# Nanobody substitutions against the phosphohistidine phosphatase SixA

A negatively charged glutamate stands out among small alanines on a helical face of the target, the phosphohistidine phosphatase SixA from Acidithiobacillaceae. All structures and binding outcomes here are computed, not measured.

Target sequence: MGRRCNLDLVLIRHAEAEEHSADDSDAGRRLTARGEAQAAVVAGALRHFHLQDAEIWYSPKVRTRQTAAALQAELQASVYRAEEALVTGNLAQLQFAWQEDQSKQVILVGHQPLLGDWIAQLAGIHLPIAKASVTFLRENPCSAQFQFLGHFRPELFAAANSSEKNP

Starting nanobody: QVQLVESGGGLVQPRGSLRLSCAASGFTVSEFLMSWYRQAPGKEREMVSTIFSALGSINYSDSVKGRFTISRDNAKNTVYLHMNSLKPEDTAVYYCNAVIDYYTPWGQGTQVTVSS

Predicted starting complex, target first:
Amino acid sequence: MGRRCNLDLVLIRHAEAEEHSADDSDAGRRLTARGEAQAAVVAGALRHFHLQDAEIWYSPKVRTRQTAAALQAELQASVYRAEEALVTGNLAQLQFAWQEDQSKQVILVGHQPLLGDWIAQLAGIHLPIAKASVTFLRENPCSAQFQFLGHFRPELFAAANSSEKNP
Amino acid sequence: QVQLVESGGGLVQPRGSLRLSCAASGFTVSEFLMSWYRQAPGKEREMVSTIFSALGSINYSDSVKGRFTISRDNAKNTVYLHMNSLKPEDTAVYYCNAVIDYYTPWGQGTQVTVSS
Repeated sequence: MGRRCNLDLVLIRHAEAEEHSADDSDAGRRLTARGEAQAAVVAGALRHFHLQDAEIWYSPKVRTRQTAAALQAELQASVYRAEEALVTGNLAQLQFAWQEDQSKQVILVGHQPLLGDWIAQLAGIHLPIAKASVTFLRENPCSAQFQFLGHFRPELFAAANSSEKNP
Repeated sequence: QVQLVESGGGLVQPRGSLRLSCAASGFTVSEFLMSWYRQAPGKEREMVSTIFSALGSINYSDSVKGRFTISRDNAKNTVYLHMNSLKPEDTAVYYCNAVIDYYTPWGQGTQVTVSS
């Protein structure tokens, strides 16, 4: 019996977005200026996390697309695509896809409450998931369960970057 | 049909200035993250500057911060890189890039050469 691929899963909630879009749709809500700054800070920080094999899968809504674009600019992932399952909540579809692709590292850019629900389902951890926060999970090769590795809020990254910028 | 066309490269003296242009067609530059990258001979391609889609938030690499300015003209659907205080180490092919949903198009590049 071959061992399953040991997937690293990174779950990111979109950064701060407008309360209303110009066309009054939820799907069209854009990042605020603060949201753009949060996305840039998170993307810059993730460059240091050894994510060279990462795939970026994002919800097709504008705010998640914009958050994912910041990640792509820093990471230049070979796989960068929209996944409707990040809107519909179809975790089984995502699991099938990364198993079929034998993905090593997958970054999901999505929404609450789905991300929180999935973290609880996969790793048994219940967390408040702030906008632009990052959660790291690692798949156990002997089971379908995931180990919780860490959760990071954007404020931590912003404080670190300010220290670097103010020499 | 998505296309990015860089222009404005050339030979320039140290401490000189140059403006690169990236004319886009097939999409609206203000809706997507736009970037400049450069590749010097024998080096990996590196990010120079980005301009974000929503409110135009801007980032620069440390090597160009304070000398280069990225800007966007939405009416002309064009992104610019204004380069000041040029150094020989800025010699490279400069590429424009956009991050679009399923597709990350690149331009053909424009050569910038800074000589003494």

Numbering is sequential along each chain, not by an antibody scheme. Every substitution is in the nanobody, and each mutant is made from and compared with the template, the best design so far. The starting design has no reliably predicted binding position.

1. What follows from changing phenylalanine 32 to tryptophan in CDR1 and tyrosine 102 to tryptophan in CDR3? Result: The mutant ranks lower. With larger aromatic rings the nanobody still has no dependable placement, so contacts cannot explain the decline.

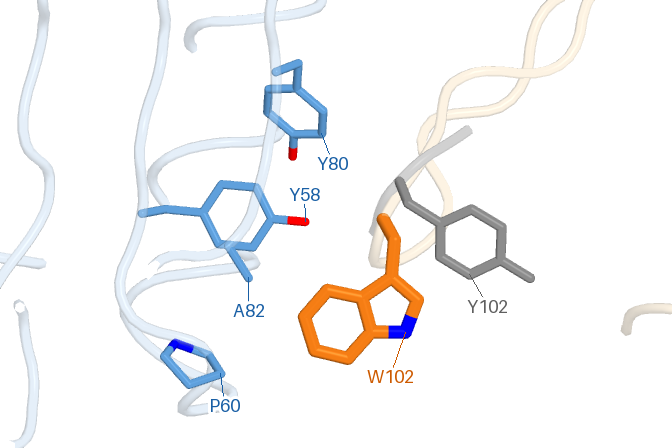
Tyrosine 102 to tryptophan, with the old side chain gray, the new one orange, and target Tyr58, Pro60 and Tyr80 blue. Dashes in these pictures mark polar contacts in a single prediction; only those that persist from model to model count as bonds in the text.

2. How does CDR2 respond to serine 53 to threonine with leucine 55 to glycine? Result: This pair ranks far higher and becomes the template. A defined complex appears, in which Thr53 hydrogen-bonds to target Arg30 and Glu36, also reaching Glu36 through its backbone. Gly55 grazes target Ala33 and Glu36. Removing the bulky leucine may let the loop approach the helix, but neither substitution can take sole credit.

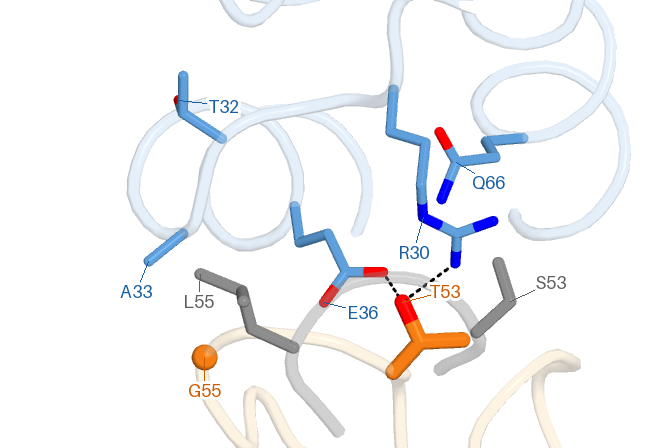
Serine 53 to threonine and leucine 55 to glycine, beside target Arg30, Ala33 and Glu36.

3. What about threonine 53 to serine with serine 57 to leucine, both in CDR2? Result: The design ranks lower. Ser53 keeps the threonine's hydrogen bonds and adds target Gln66, while Leu57 rests against target Glu36 and Ala37, which serine only brushed. Elsewhere, binder Asn59 loses its hydrogen bond to target Glu74, which may outweigh these gains.

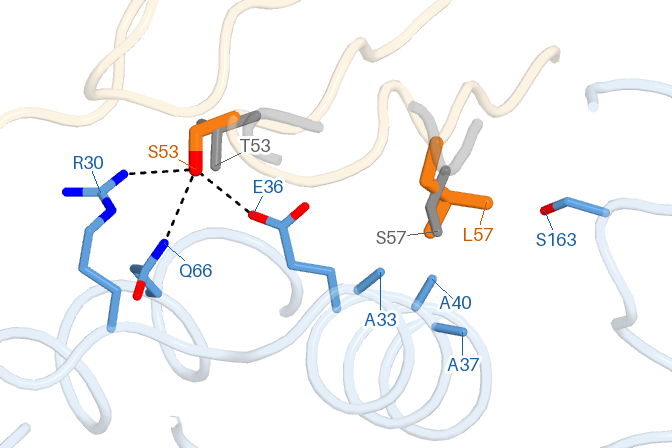
Threonine 53 to serine and serine 57 to leucine, near target Arg30, Glu36, Ala37 and Gln66.

4. Where do threonine 50 to glutamine and phenylalanine 52 to methionine, both in CDR2, leave the design? Result: It ranks far lower and cannot be placed reliably. In the template, Thr50 hardly reaches target Ala73, while Phe52 lies against target Glu36, Ala40 and Ala70. A flat ring may cover those alanines better than flexible methionine, though the longer glutamine could also interfere.

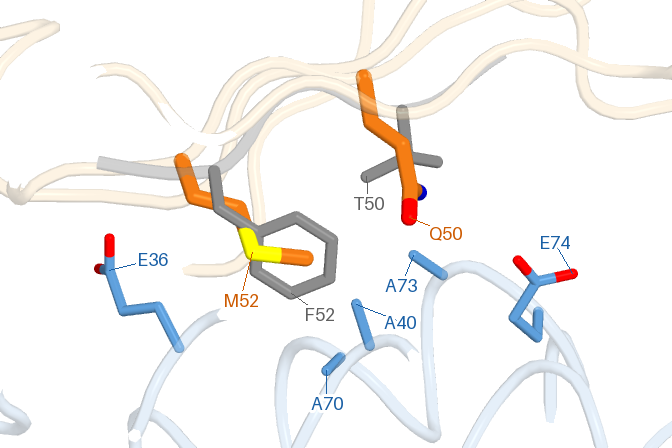
Threonine 50 to glutamine and phenylalanine 52 to methionine, with target Glu36, Ala40, Ala70 and Ala73.

5. What is the effect of glycine 55 to asparagine with serine 57 to leucine? Result: The mutant ranks far lower. Both original residues skim the target helix around Ala33 and Glu36, and with larger replacements no convincing complex emerges. Leu57 allows a defined complex in mutant 3, so suspicion falls on Asn55 or the combination.

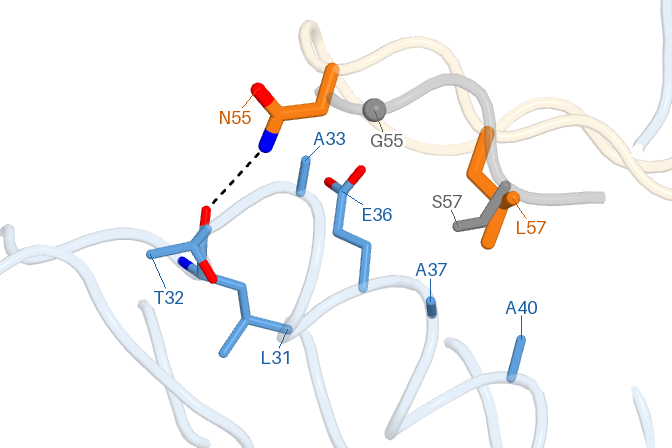
Glycine 55 to asparagine and serine 57 to leucine, along target Ala33, Glu36, Ala37 and Ala40.

6. How do phenylalanine 52 to tyrosine and serine 57 to aspartate fare? Result: Together they rank lower. Tyr52 preserves the ring's packing and Asp57 makes only glancing contact, but binder Asn59 loses its hydrogen bond to target Glu74. Placing a negative charge near target Glu36 may also be unfavorable.

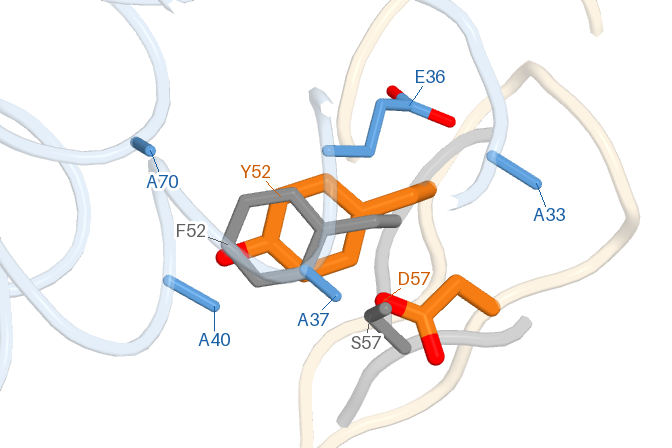
Phenylalanine 52 to tyrosine and serine 57 to aspartate, near target Glu36, Ala37, Ala40 and Ala70.

7. What happens with threonine 53 to lysine and, in CDR3, aspartate 101 to tyrosine? Result: This mutant ranks far lower, and its placement is uncertain. Lysine lacks the short hydroxyl side chain that bonds to target Arg30 and Glu36, and tyrosine cannot reproduce Asp101's salt bridge with target Arg65. Either loss could matter.

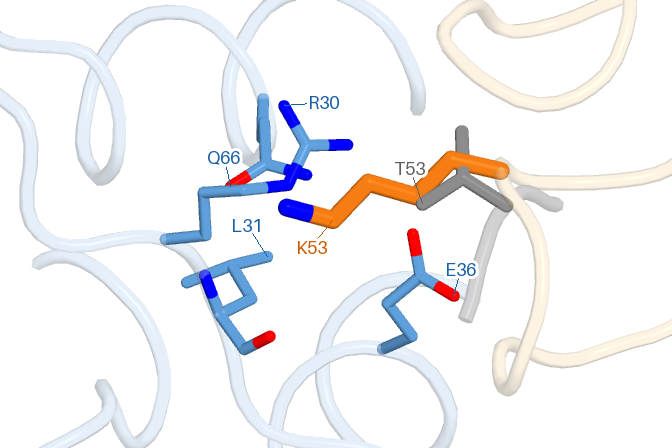
Threonine 53 to lysine, overlaid on the template's pose beside target Arg30, Glu36 and Gln66.

8. What does threonine 53 to serine do alone? Result: It ranks far lower, with no trustworthy binding position. Threonine's methyl group may help orient this loop toward target Arg30 and Glu36. Yet Ser53 makes those hydrogen bonds in mutant 3, so any such need seems to depend on its neighbors.

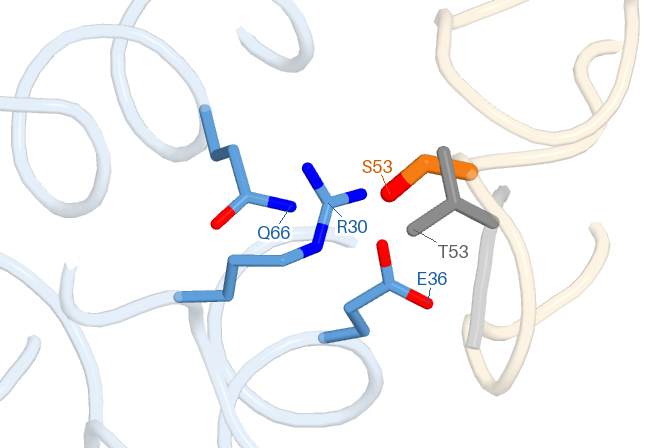
Threonine 53 to serine, laid onto the template's pose near target Arg30, Glu36 and Gln66.

9. How does leucine 33 to threonine in CDR1 combine with glycine 55 to serine? Result: The mutant ranks higher, and both substitutions carry forward. Leu33 covered target Ala69, Ala70 and Ala73, whereas Thr33 meets only Ala73. Ser55 turns glycine's faint contact into packing, with side-chain and backbone hydrogen bonds to target Glu36. Binder Ser35 and Tyr37 gain bonds to the target backbone at Ala73 and Glu74, respectively, and binder Met47 meets target Arg47. In exchange, Glu36 loses Phe52's packing and Thr53's backbone bond, and Glu74 loses its bond to Asn59. The new hydrogen bonds plausibly outweigh the losses.

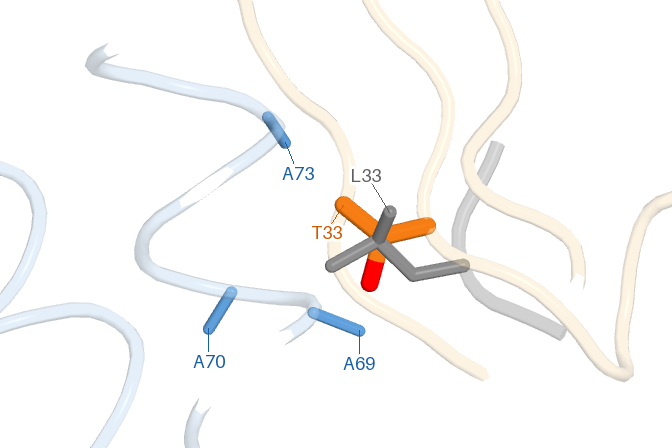
Leucine 33 to threonine, facing target Ala69, Ala70 and Ala73.

10. On this template, what does threonine 53 to serine do? Result: The ranking is about level, and Thr53 stays. Either side chain hydrogen-bonds to target Glu36. With binder Ser55 also holding that glutamate, the methyl group may matter less than in mutant 8.

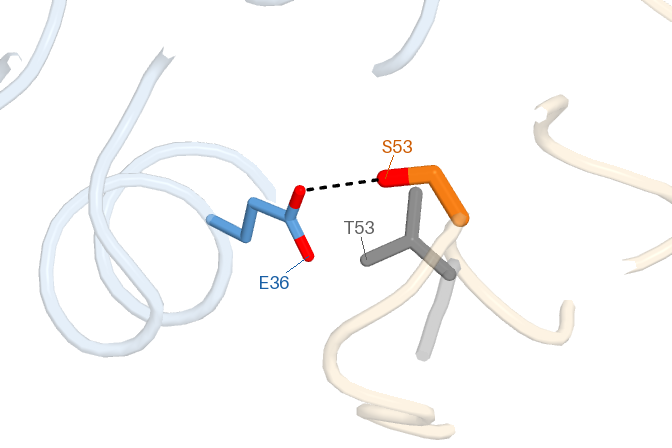
Threonine 53 to serine, next to target Glu36.

11. What comes of asparagine 59 to arginine in CDR2 with tyrosine 102 to proline? Result: The pair ranks far lower, leaving the complex unresolved. In the template, Asn59 bonds to the backbone of target Ala40 and leans on Glu74, while Tyr102 rests on target Tyr58. Arginine may be too long for that backbone bond, and proline may distort CDR3.

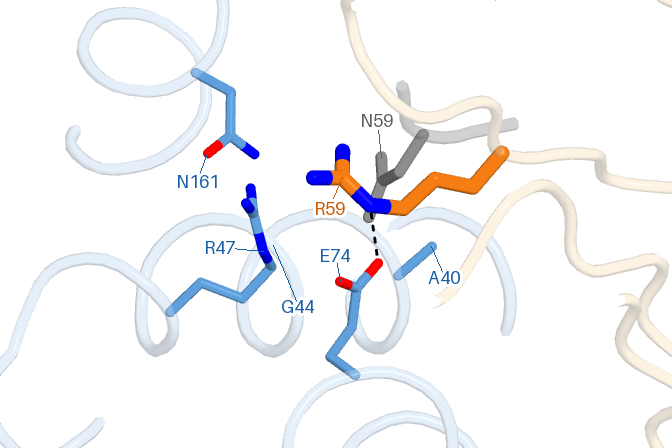
Asparagine 59 to arginine, among target Ala40, Gly44, Arg47 and Glu74.

12. How does serine 55 to alanine fare with asparagine 97 to arginine in CDR3? Result: The design ranks far lower and has no settled position. Alanine removes the hydroxyl that bonds to target Glu36, and arginine replaces the compact amide that bonds to target Gln76. Their separate costs are unknown.

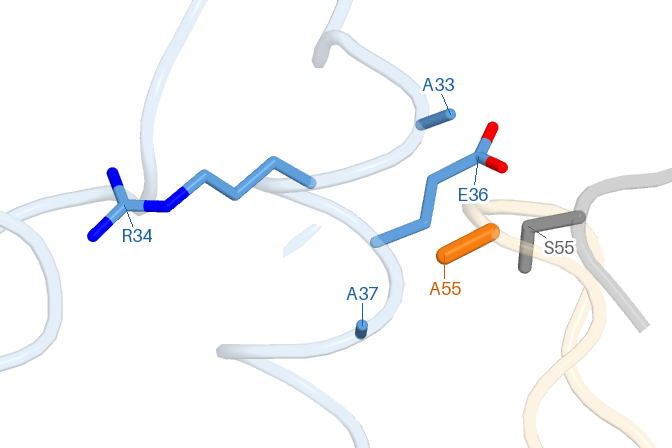
Serine 55 to alanine, superimposed on the template's pose by target Ala33, Glu36 and Ala37.

13. What about phenylalanine 52 to proline with aspartate 101 to asparagine? Result: This combination ranks far lower, without a credible docked arrangement. Proline removes the ring lying on target Ala40, Ala70 and Glu74 and constrains the backbone. Asparagine keeps aspartate's shape but lacks the charge for a salt bridge with target Arg65. Both may contribute.

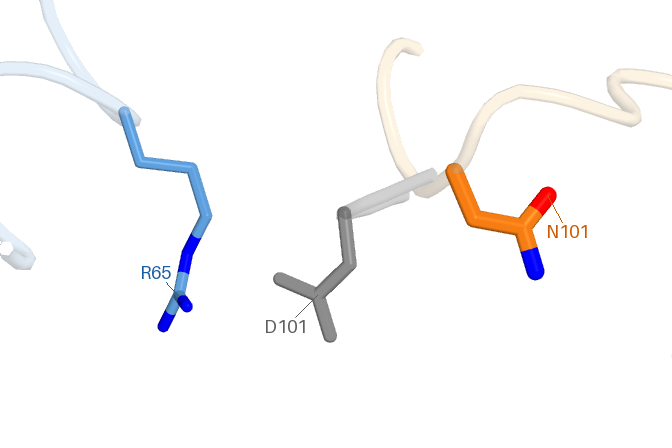
Aspartate 101 to asparagine, overlaid on the template's pose opposite target Arg65.

14. What does threonine 33 to isoleucine do alone? Result: The mutant ranks far higher and becomes the template. Ile33 spans target Ala69, Ala70 and Ala73, where threonine reached only Ala73. Both side chains branch near the backbone, but the larger, nonpolar one probably suits the alanine methyl groups better. Binder Phe52 and the Thr53 backbone regain their contacts with target Glu36, and binder Ala54 replaces Ser55 against target Ala33, although Met47 loses its packing on target Glu74.

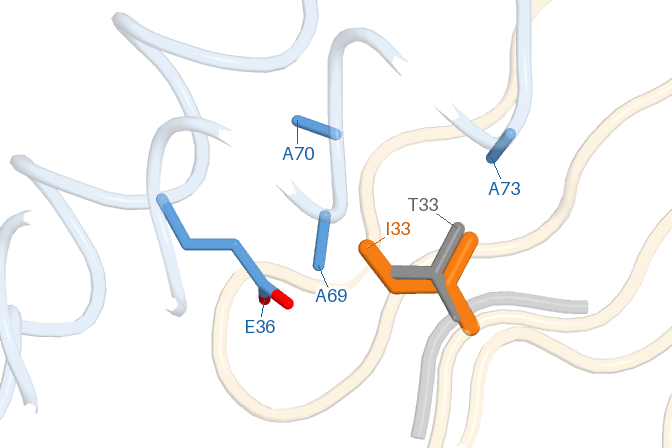
Threonine 33 to isoleucine, with target Glu36, Ala69, Ala70 and Ala73.

15. What follows from serine 55 to threonine with tyrosine 103 to proline in CDR3? Result: The design ranks far lower. Thr55 keeps the backbone bond to target Glu36 but loses the side-chain bond, and its packing shifts to target Ala33, which binder Ala54 no longer meets. Hydrogen bonds from binder Tyr37 to target Glu74 and binder Asn97 to target Gln76 also disappear. Neither residue at 103 touches the target consistently, but proline could act through loop shape, just as the added methyl could crowd CDR2.

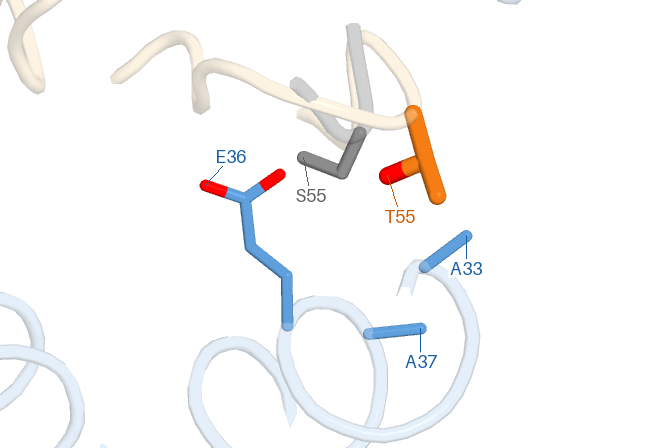
Serine 55 to threonine, beside target Ala33, Glu36 and Ala37.

16. How do isoleucine 33 to arginine and, in CDR3, valine 99 to isoleucine fare? Result: They rank far lower, and no reliable complex is predicted. Ile33 and Val99 both cover target Ala69 and Ala73, with Val99 also meeting Gln72 and Tyr80. A long, charged arginine probably suits this nonpolar patch poorly, though extra bulk at 99 may also hurt.

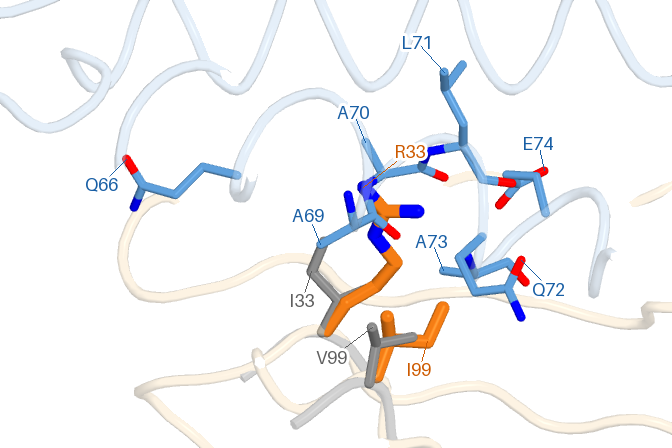
Isoleucine 33 to arginine and valine 99 to isoleucine, laid onto the template's pose by target Ala69, Ala70, Gln72 and Ala73.

17. What happens with asparagine 59 to serine and tyrosine 102 to tryptophan? Result: The mutant ranks far lower, with its position in doubt. Serine may be too short to bridge the target's Ala40 backbone and Glu74 as Asn59 does. Tyr102 only brushes target Tyr58 and Tyr80, but tryptophan there also appears in the lower-ranking mutant 1 and cannot be assumed harmless.

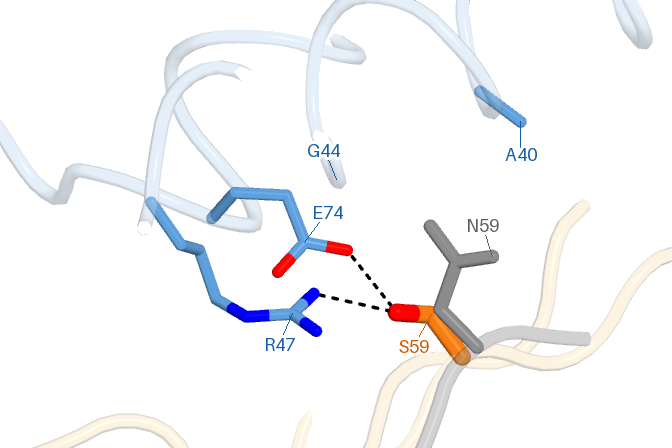
Asparagine 59 to serine, near target Ala40, Gly44, Arg47 and Glu74.

The best design overall is mutant 14, which ranks far higher than the start and has a confidently predicted interface. Its net substitutions are leucine 33 to isoleucine, serine 53 to threonine and leucine 55 to serine.

Final nanobody: QVQLVESGGGLVQPRGSLRLSCAASGFTVSEFIMSWYRQAPGKEREMVSTIFTASGSINYSDSVKGRFTISRDNAKNTVYLHMNSLKPEDTAVYYCNAVIDYYTPWGQGTQVTVSS

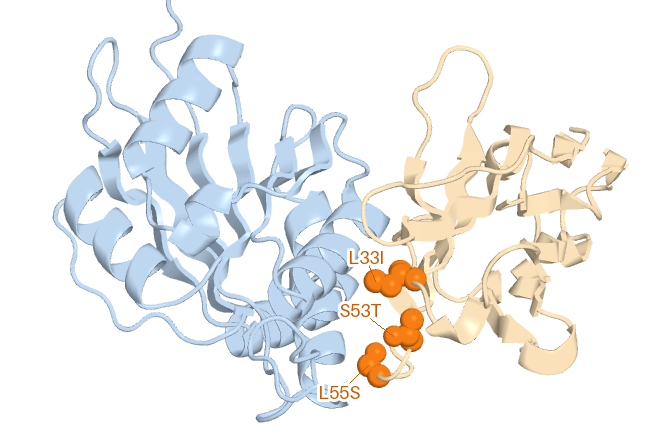
The final complex, with the target pale blue, the nanobody pale orange and side chains that differ from the start as orange spheres.

The predictions favor a binder that covers the target's alanines with nonpolar side chains and meets neighboring polar groups with short partners. Isoleucine at binder position 33, over target Ala69, Ala70 and Ala73, has the clearest support. Small hydroxyl residues suit target Glu36: serine at 55 and threonine at 53, where serine does as well in only one template.

Paired substitutions suggest, less directly, keeping binder Phe52 and Val99 for packing, the amides of Asn59 and Asn97 for target Ala40, Glu74 and Gln76, and the charge of Asp101 for target Arg65. Framework residues complete the modelled interface, though none is varied: binder Tyr37 and Trp106 against target Gln76, and binder Met47 and Tyr60 at target Arg47. The predictions disfavor mutants that bring long, positive side chains to these close contacts, add bulk at 55 or 57, or put proline into the binding loops.